The target was a ubiquitin-like domain-containing protein from a fish of the group Percomorphaceae; the sequence used may represent a single domain. Its binding site, recognized here by a nanobody (VHH), comprised a helical face rich in charged residues and an adjoining loop.

Target sequence: MAVQLKVNGPRGEEKIIDLCDDEEQMKRITVLHLKKKIEHELRIIHDIRMVFRTQTLEESSLLSSYGIKHMSTIQTLLMLPGGHR

Starting nanobody: QVQLVESGGALVQPGGSLRLSCAASGFTSSIDIVRWYRQAPGKEREWVAGIILGGGLTSYEDSVKGRFTISRDDARNTVYLQMNSLKPEDTAVYYCAATALVDRRTLRFYDYWGQGTQVTVSS

Modelled complex:
């Protein structure tokens, strides 16, 4: 079944993002992939980092490695100068 | 496929100006956003400015607002970074990155990077 995520943007935007068509596709999606999709959907130009629960997501990691699944909530935060990407 | 070439980096005195160019070739119509980053020796790469090509929305890192201006020339597939009132702290290798739509069906994006151009602000 289709996989969606809830995304909280860095300026308080709230949006449900259609991520992929099924759980098999989900297993191949990286954090970087999701980041770029979120930047497009929320029209974000500034550099951001993403958080799930208490973990900052590493861009090269798979979403599934964090236990992200249908309707999980992703927080986004602006990257401050001098911070890690 | 998209290729990016930065140019315009030079040695300039404090208070000087430079215009950097990011020339794109290949499937340039797929480009959604162009961003400039910089990396000073011993520091992490940091975002400087960006432009969404659809509609021209721009954004700047706080330390460069009012001094740097991003613009574009669609006929040449080139994005510019005009840097005024340059400071020694602006010394870095400047990179452009293009985020391109590579699969319209799934809204999948990919980042392409240039090799960088050196900007040195020194007396």

All structures and binding outcomes described here were computed, not measured. Numbering is sequential along each chain rather than by an antibody scheme. Every replacement was made in the parent, meaning the best nanobody up to that point.

In the starting model, binder Arg35 formed a salt bridge with target Glu39 and hydrogen bonds to the backbone of Ile44 and Ile45, while binder Asp111 paired with target Lys36. Binder Trp47, Ile52, Leu57 and Ser59 surrounded Ile45 of the target loop.

## Design 1

Gly50→Ile replaced a CDR2 glycine that grazed target Ile45. The design ranked far lower than the parent. No reliable complex was modelled, possibly because a branched side chain left too little room for the target loop.

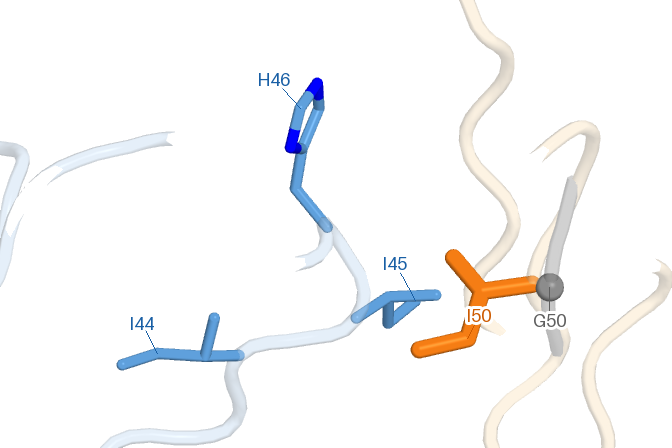
Gly50→Ile laid onto the parent's pose, with the old residue gray, the new one orange, and target Ile44, Ile45 and His46 blue. In every panel, a dashed line is a polar contact in that particular model; the description keeps to bonds found in a majority of the models.

## Design 2

Leu107→Gln altered a CDR3 residue in marginal contact with target Lys37 and Glu41. It was predicted to be advantageous and became the parent. Glutamine touched the same pair just as lightly, and binder Phe109 lost its packing against target Lys36. The contacts did not explain the gain, although a polar amide may suit these charged neighbors better than leucine.

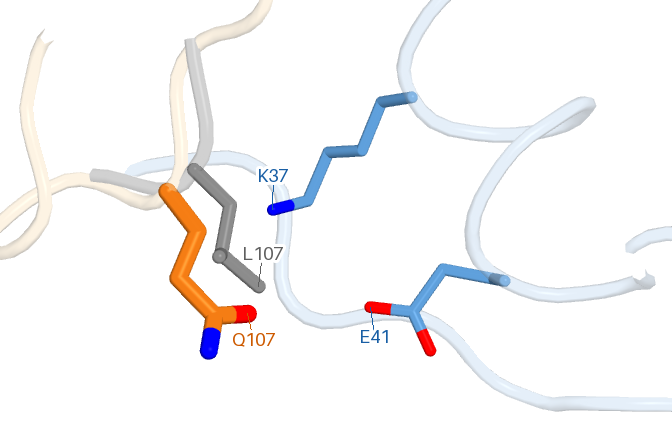
Leu107→Gln beside target Lys37 and Glu41.

## Design 3

Ile52→Leu + Thr99→Glu changed a CDR2 residue resting on target Arg43 and Ile45 and a CDR3 residue brushing Lys36. The pair was predicted to be severely damaging and was discarded. No dependable pose emerged. Glutamate may have been repelled by target Glu39, or leucine may have fitted the loop poorly.

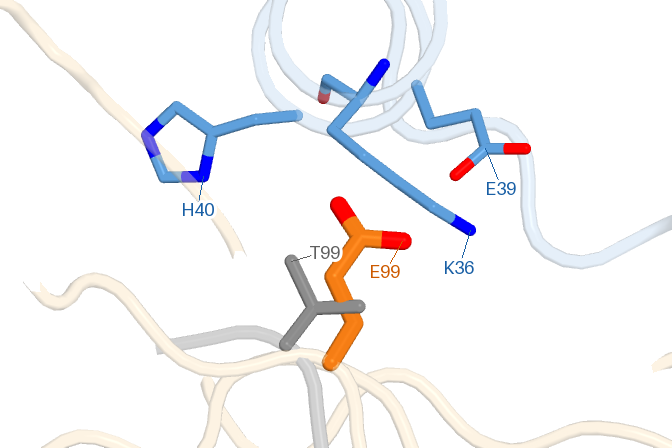
Thr99→Glu with target Lys36, Glu39 and His40.

## Design 4

Ser59→Ile + Asp111→Trp replaced the CDR2 serine against target Ile45 and the CDR3 aspartate salt-bridged to Lys36. This design was far inferior by the score. The nanobody could not be placed with confidence; loss of the charge pair and added bulk at either position were plausible causes.

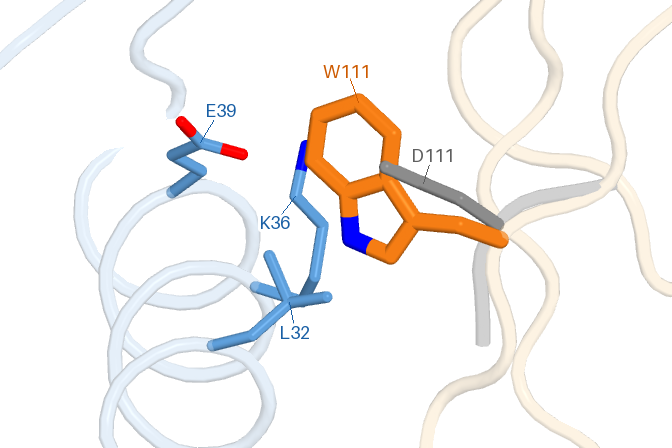
Asp111→Trp laid onto the parent's pose, near target Leu32, Lys36 and Glu39.

## Design 5

Arg35→Phe + Arg108→Tyr exchanged two arginines for aromatics. The first, in CDR1, engaged target Glu39 and the loop backbone; the second, in CDR3, lay against target His33. The combination was expected to hurt greatly, and its binding geometry was uncertain. Phenylalanine cannot supply the polar bonds of Arg35, although either replacement could have contributed.

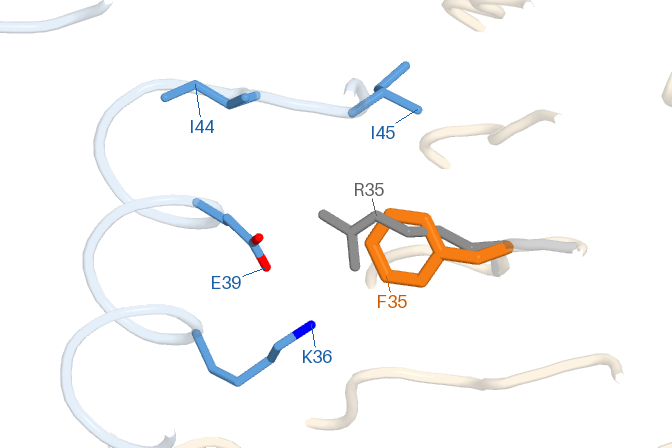
Arg35→Phe laid onto the parent's pose, with target Lys36, Glu39, Ile44 and Ile45.

## Design 6

Leu57→Tyr changed a CDR2 leucine that packed against target Ile45. It ranked lower, and the parent was retained. Tyrosine only skimmed Ile45, suggesting a loss of nonpolar packing that a new hydrogen bond from binder Gln107 to target Lys37 did not offset.

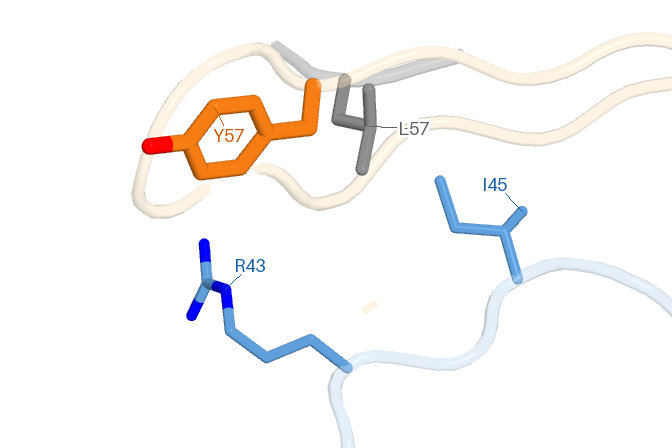
Leu57→Tyr beside target Arg43 and Ile45.

## Design 7

Asp32→Ile + Ile52→Phe replaced a CDR1 aspartate hydrogen-bonded to target His40 and the isoleucine against Arg43 and Ile45. Together they were predicted to be harmful. Ile32 contacted His40 without the hydrogen bond, Phe52 kept both partners, and binder Gln107 and Phe109 gained contacts with the target helix. The lost polar bond or the larger residue at 52 may have outweighed those additions.

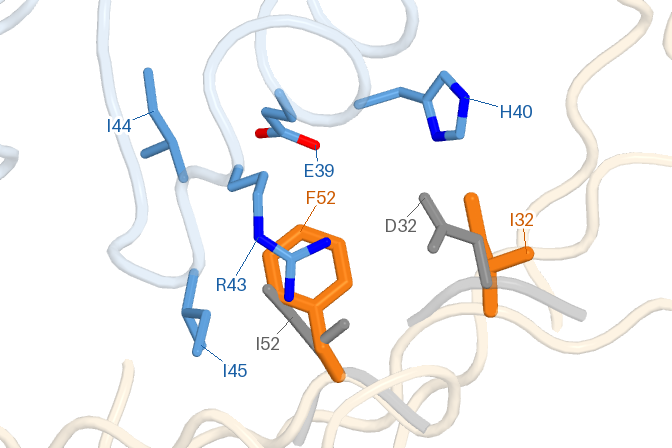
Asp32→Ile + Ile52→Phe with target Glu39, His40, Arg43, Ile44 and Ile45.

## Design 8

Gly54→Thr + Gln107→Gly altered a CDR2 glycine whose backbone bonded to target Arg43 and the glutamine near Lys37 and Glu41. The pair was predicted to be tolerated, ranking about level with the parent, which was kept. Thr54 preserved the backbone hydrogen bond, and Gly107 made one to Lys37. Such bonds need no particular side chain, which may explain the tolerance.

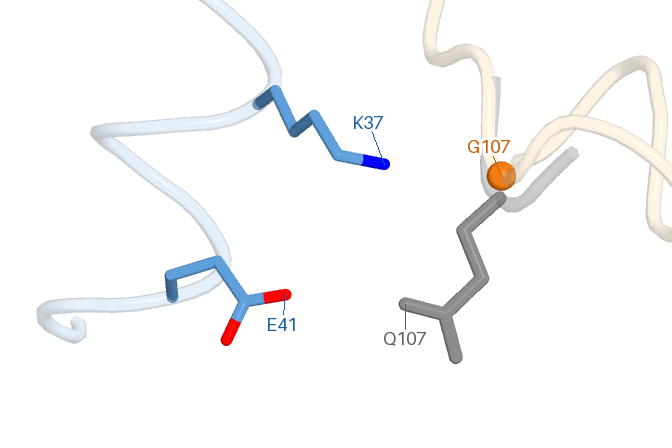
Gln107→Gly near target Lys37 and Glu41.

## Design 9

Leu57→Ile + Asp111→Leu changed the residues packing against target Ile45 and pairing with Lys36, respectively. The result ranked far below the parent and yielded no trustworthy complex. As in design 4, a hydrophobic residue at 111 removed the salt bridge, a likely but not isolated cause.

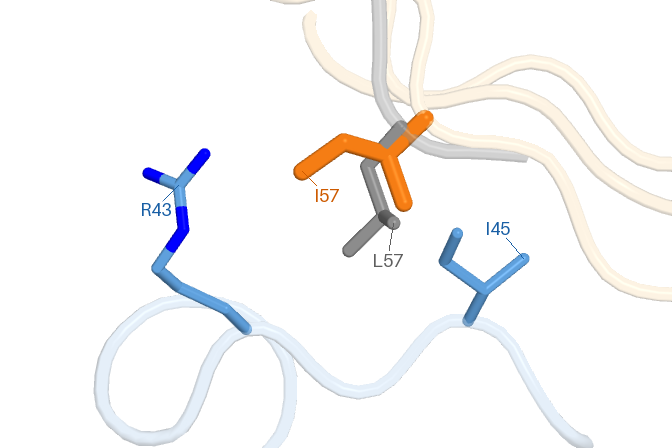
Leu57→Ile with target Arg43 and Ile45.

## Design 10

Arg35→Tyr replaced only the arginine that bonded to target Glu39, Ile44 and Ile45 while lying near the like charge of Lys36. It was predicted to be highly damaging. No convincing pose was found, implying that the arginine's polar network mattered more than any relief of repulsion.

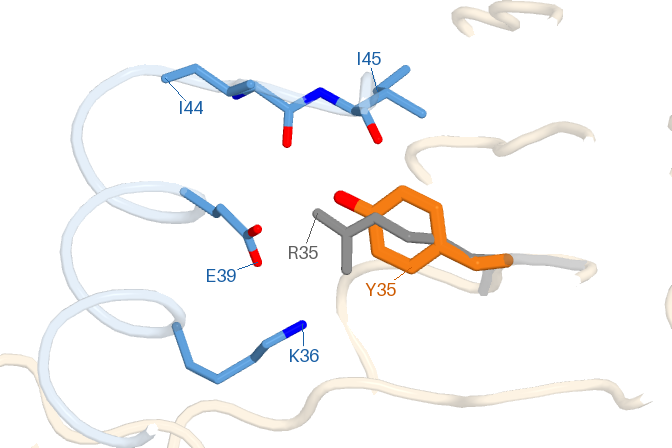
Arg35→Tyr laid onto the parent's pose, among target Lys36, Glu39, Ile44 and Ile45.

## Design 11

Asp111→Gln substituted a neutral amide for the salt-bridge partner of target Lys36. By the score, it was inferior. Glutamine hydrogen-bonded to Lys36, and binder Gln107 and Phe109 added helix contacts, but these apparently did not make up for the missing charge.

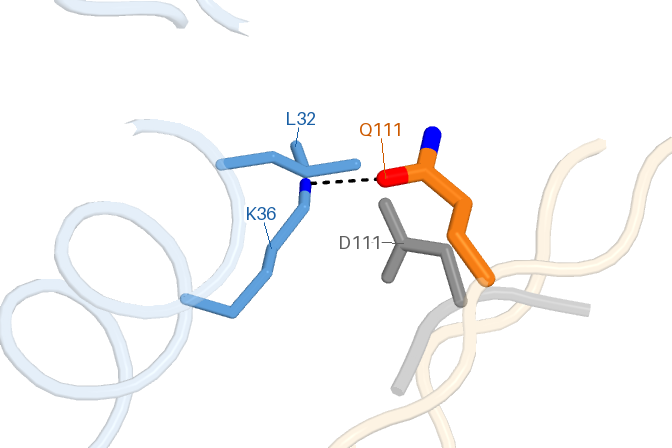
Asp111→Gln beside target Leu32 and Lys36.

## Design 12

Leu57→Ile + Ser59→Thr made conservative changes to two residues lying against target Ile45. They were expected to hurt and were not kept. Thr59 maintained its packing, whereas Ile57 only brushed Arg43 and Ile45. Branching close to the backbone may have fitted less well at either position.

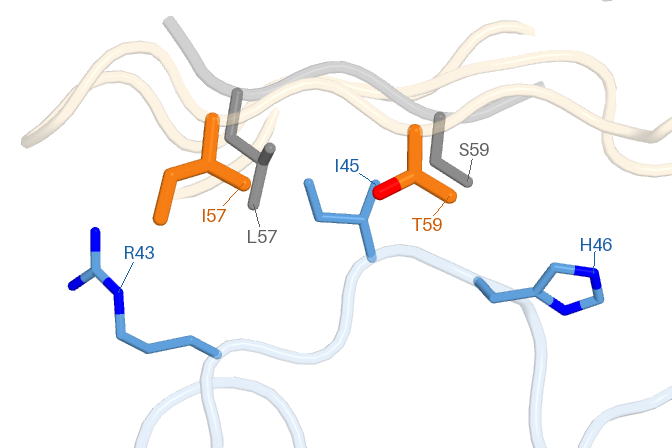
Leu57→Ile + Ser59→Thr with target Arg43, Ile45 and His46.

## Design 13

Gly50→Lys put a flexible, charged side chain where glycine lightly touched target Ile45. The replacement was predicted to be very harmful. The complex again could not be modelled reliably, consistent with a shortage of space.

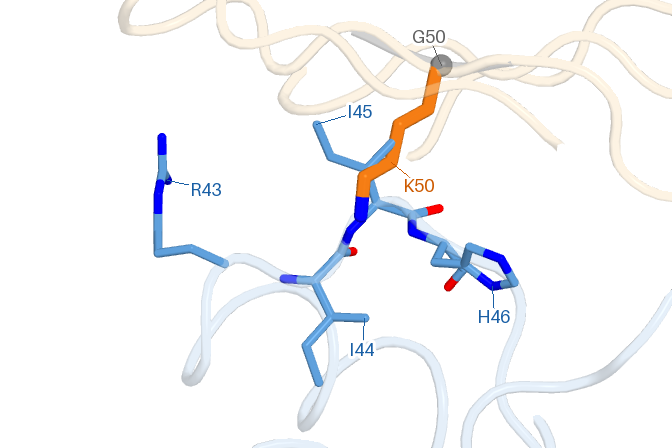
Gly50→Lys laid onto the parent's pose, by target Arg43, Ile44, Ile45 and His46.

## Design 14

Leu57→Tyr + Thr99→Leu replaced the leucine against target Ile45 and the threonine grazing Lys36. The design ranked higher and became the parent. Leu99 packed against target Lys36 and His40, and Tyr57 against Ile45. Binder Phe109 regained its contact with Lys36, while framework Trp47 lost one with target Asp47.

Because Tyr57 alone had ranked lower in the same parent, Leu99 probably supplied the gain, alone or by helping the tyrosine fit. Leucine can cover the hydrocarbon stem of a lysine and the face of a histidine, so even a charged helix offers nonpolar packing.

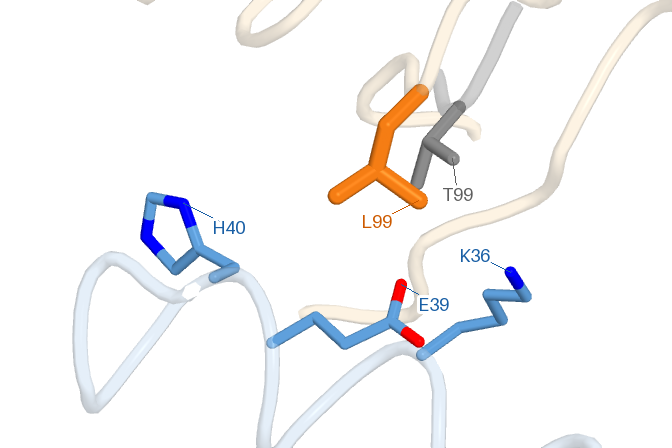
Thr99→Leu with target Lys36, Glu39 and His40.

## Design 15

Gly54→Asp + Ser59→Asp introduced two acids into CDR2. In this parent, the glycine had no consistent target contact and the serine only skimmed target Ile45 and His46. The pair was predicted to be helpful and was carried forward.

Asp54 made a backbone hydrogen bond to target Arg43, while Asp59 packed against Ile45 and His46 and hydrogen-bonded to the latter. Binder Ile33 and Leu99 gained contacts with target Ile45 and Glu39, respectively. Acids plausibly complemented a loop bearing arginine and histidine, but their individual contributions were unresolved.

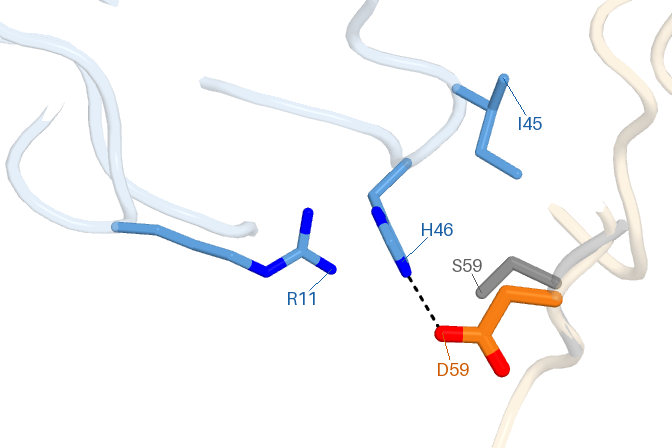
Ser59→Asp near target Arg11, Ile45 and His46.

## Design 16

Leu99→Phe + Arg108→Leu changed the leucine against target Lys36, Glu39 and His40 and the arginine against His33. This combination ranked much lower. Phe99 kept all three partners, but Leu108 scarcely reached His33. Binder Asp32, Asp54 and Thr106 lost their hydrogen bonds to target His40, Arg43 and Lys37, respectively, although Asp32 gained a salt bridge with Arg43. The larger ring or the weakened His33 contact may have shifted the interface.

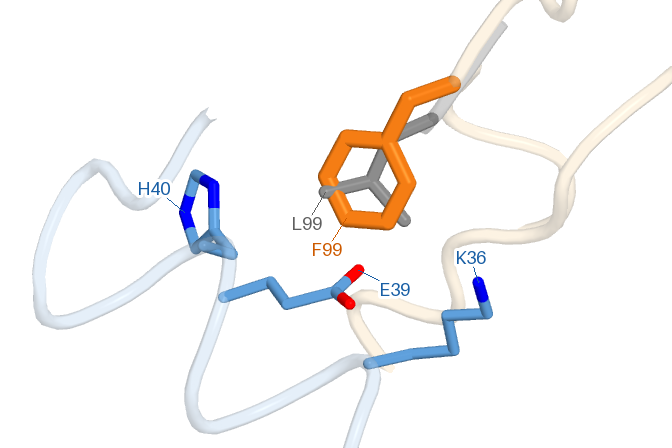
Leu99→Phe beside target Lys36, Glu39 and His40.

## Design 17

Gly50→Leu replaced the glycine that still grazed target Ile45. It was far inferior to the parent by the score and gave no credible pose. With isoleucine, lysine and leucine faring alike, crowding was the simplest explanation.

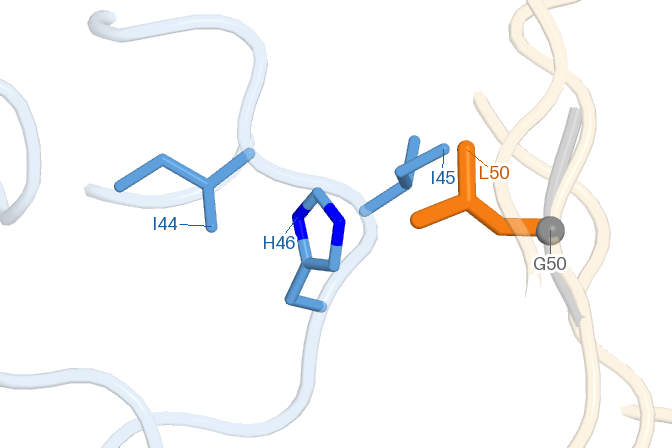
Gly50→Leu laid onto the parent's pose, with target Ile44, Ile45 and His46.

## Final design and target preferences

Design 15 was the best overall. It carried Gly54→Asp + Leu57→Tyr + Ser59→Asp + Thr99→Leu + Leu107→Gln, ranked far higher than the starting nanobody and had a confidently predicted interface.

Final nanobody: QVQLVESGGALVQPGGSLRLSCAASGFTSSIDIVRWYRQAPGKEREWVAGIILDGGYTDYEDSVKGRFTISRDDARNTVYLQMNSLKPEDTAVYYCAALALVDRRTQRFYDYWGQGTQVTVSS

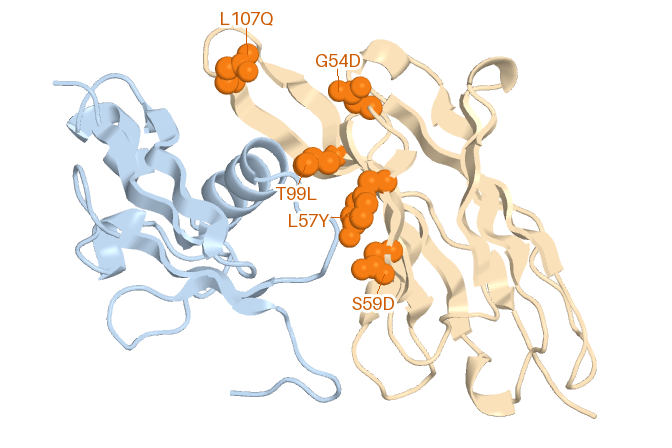
The final complex, with the target pale blue, the binder pale orange and side chains differing from the start as orange spheres.

Along the target helix, the predictions favored two charged binder anchors: Arg35, linking target Glu39 to the loop backbone, and Asp111, pairing with target Lys36. They also favored leucine at binder position 99 and glutamine over leucine at 107. Binder Asp32 and Arg108 contacted target His40 and His33, though neither was replaced alone.

Around target Ile45, the preferred binder kept Gly50 and supplied packing from Ile33, Trp47, Ile52 and Tyr57, the last favored only alongside Leu99. Aspartates at 54 and 59 were favored as a pair beside target Arg43 and His46. The predictions argued against bulky side chains at 50, aromatics at 35 and loss of the negative charge at 111, and, less conclusively, against glutamate or phenylalanine at 99.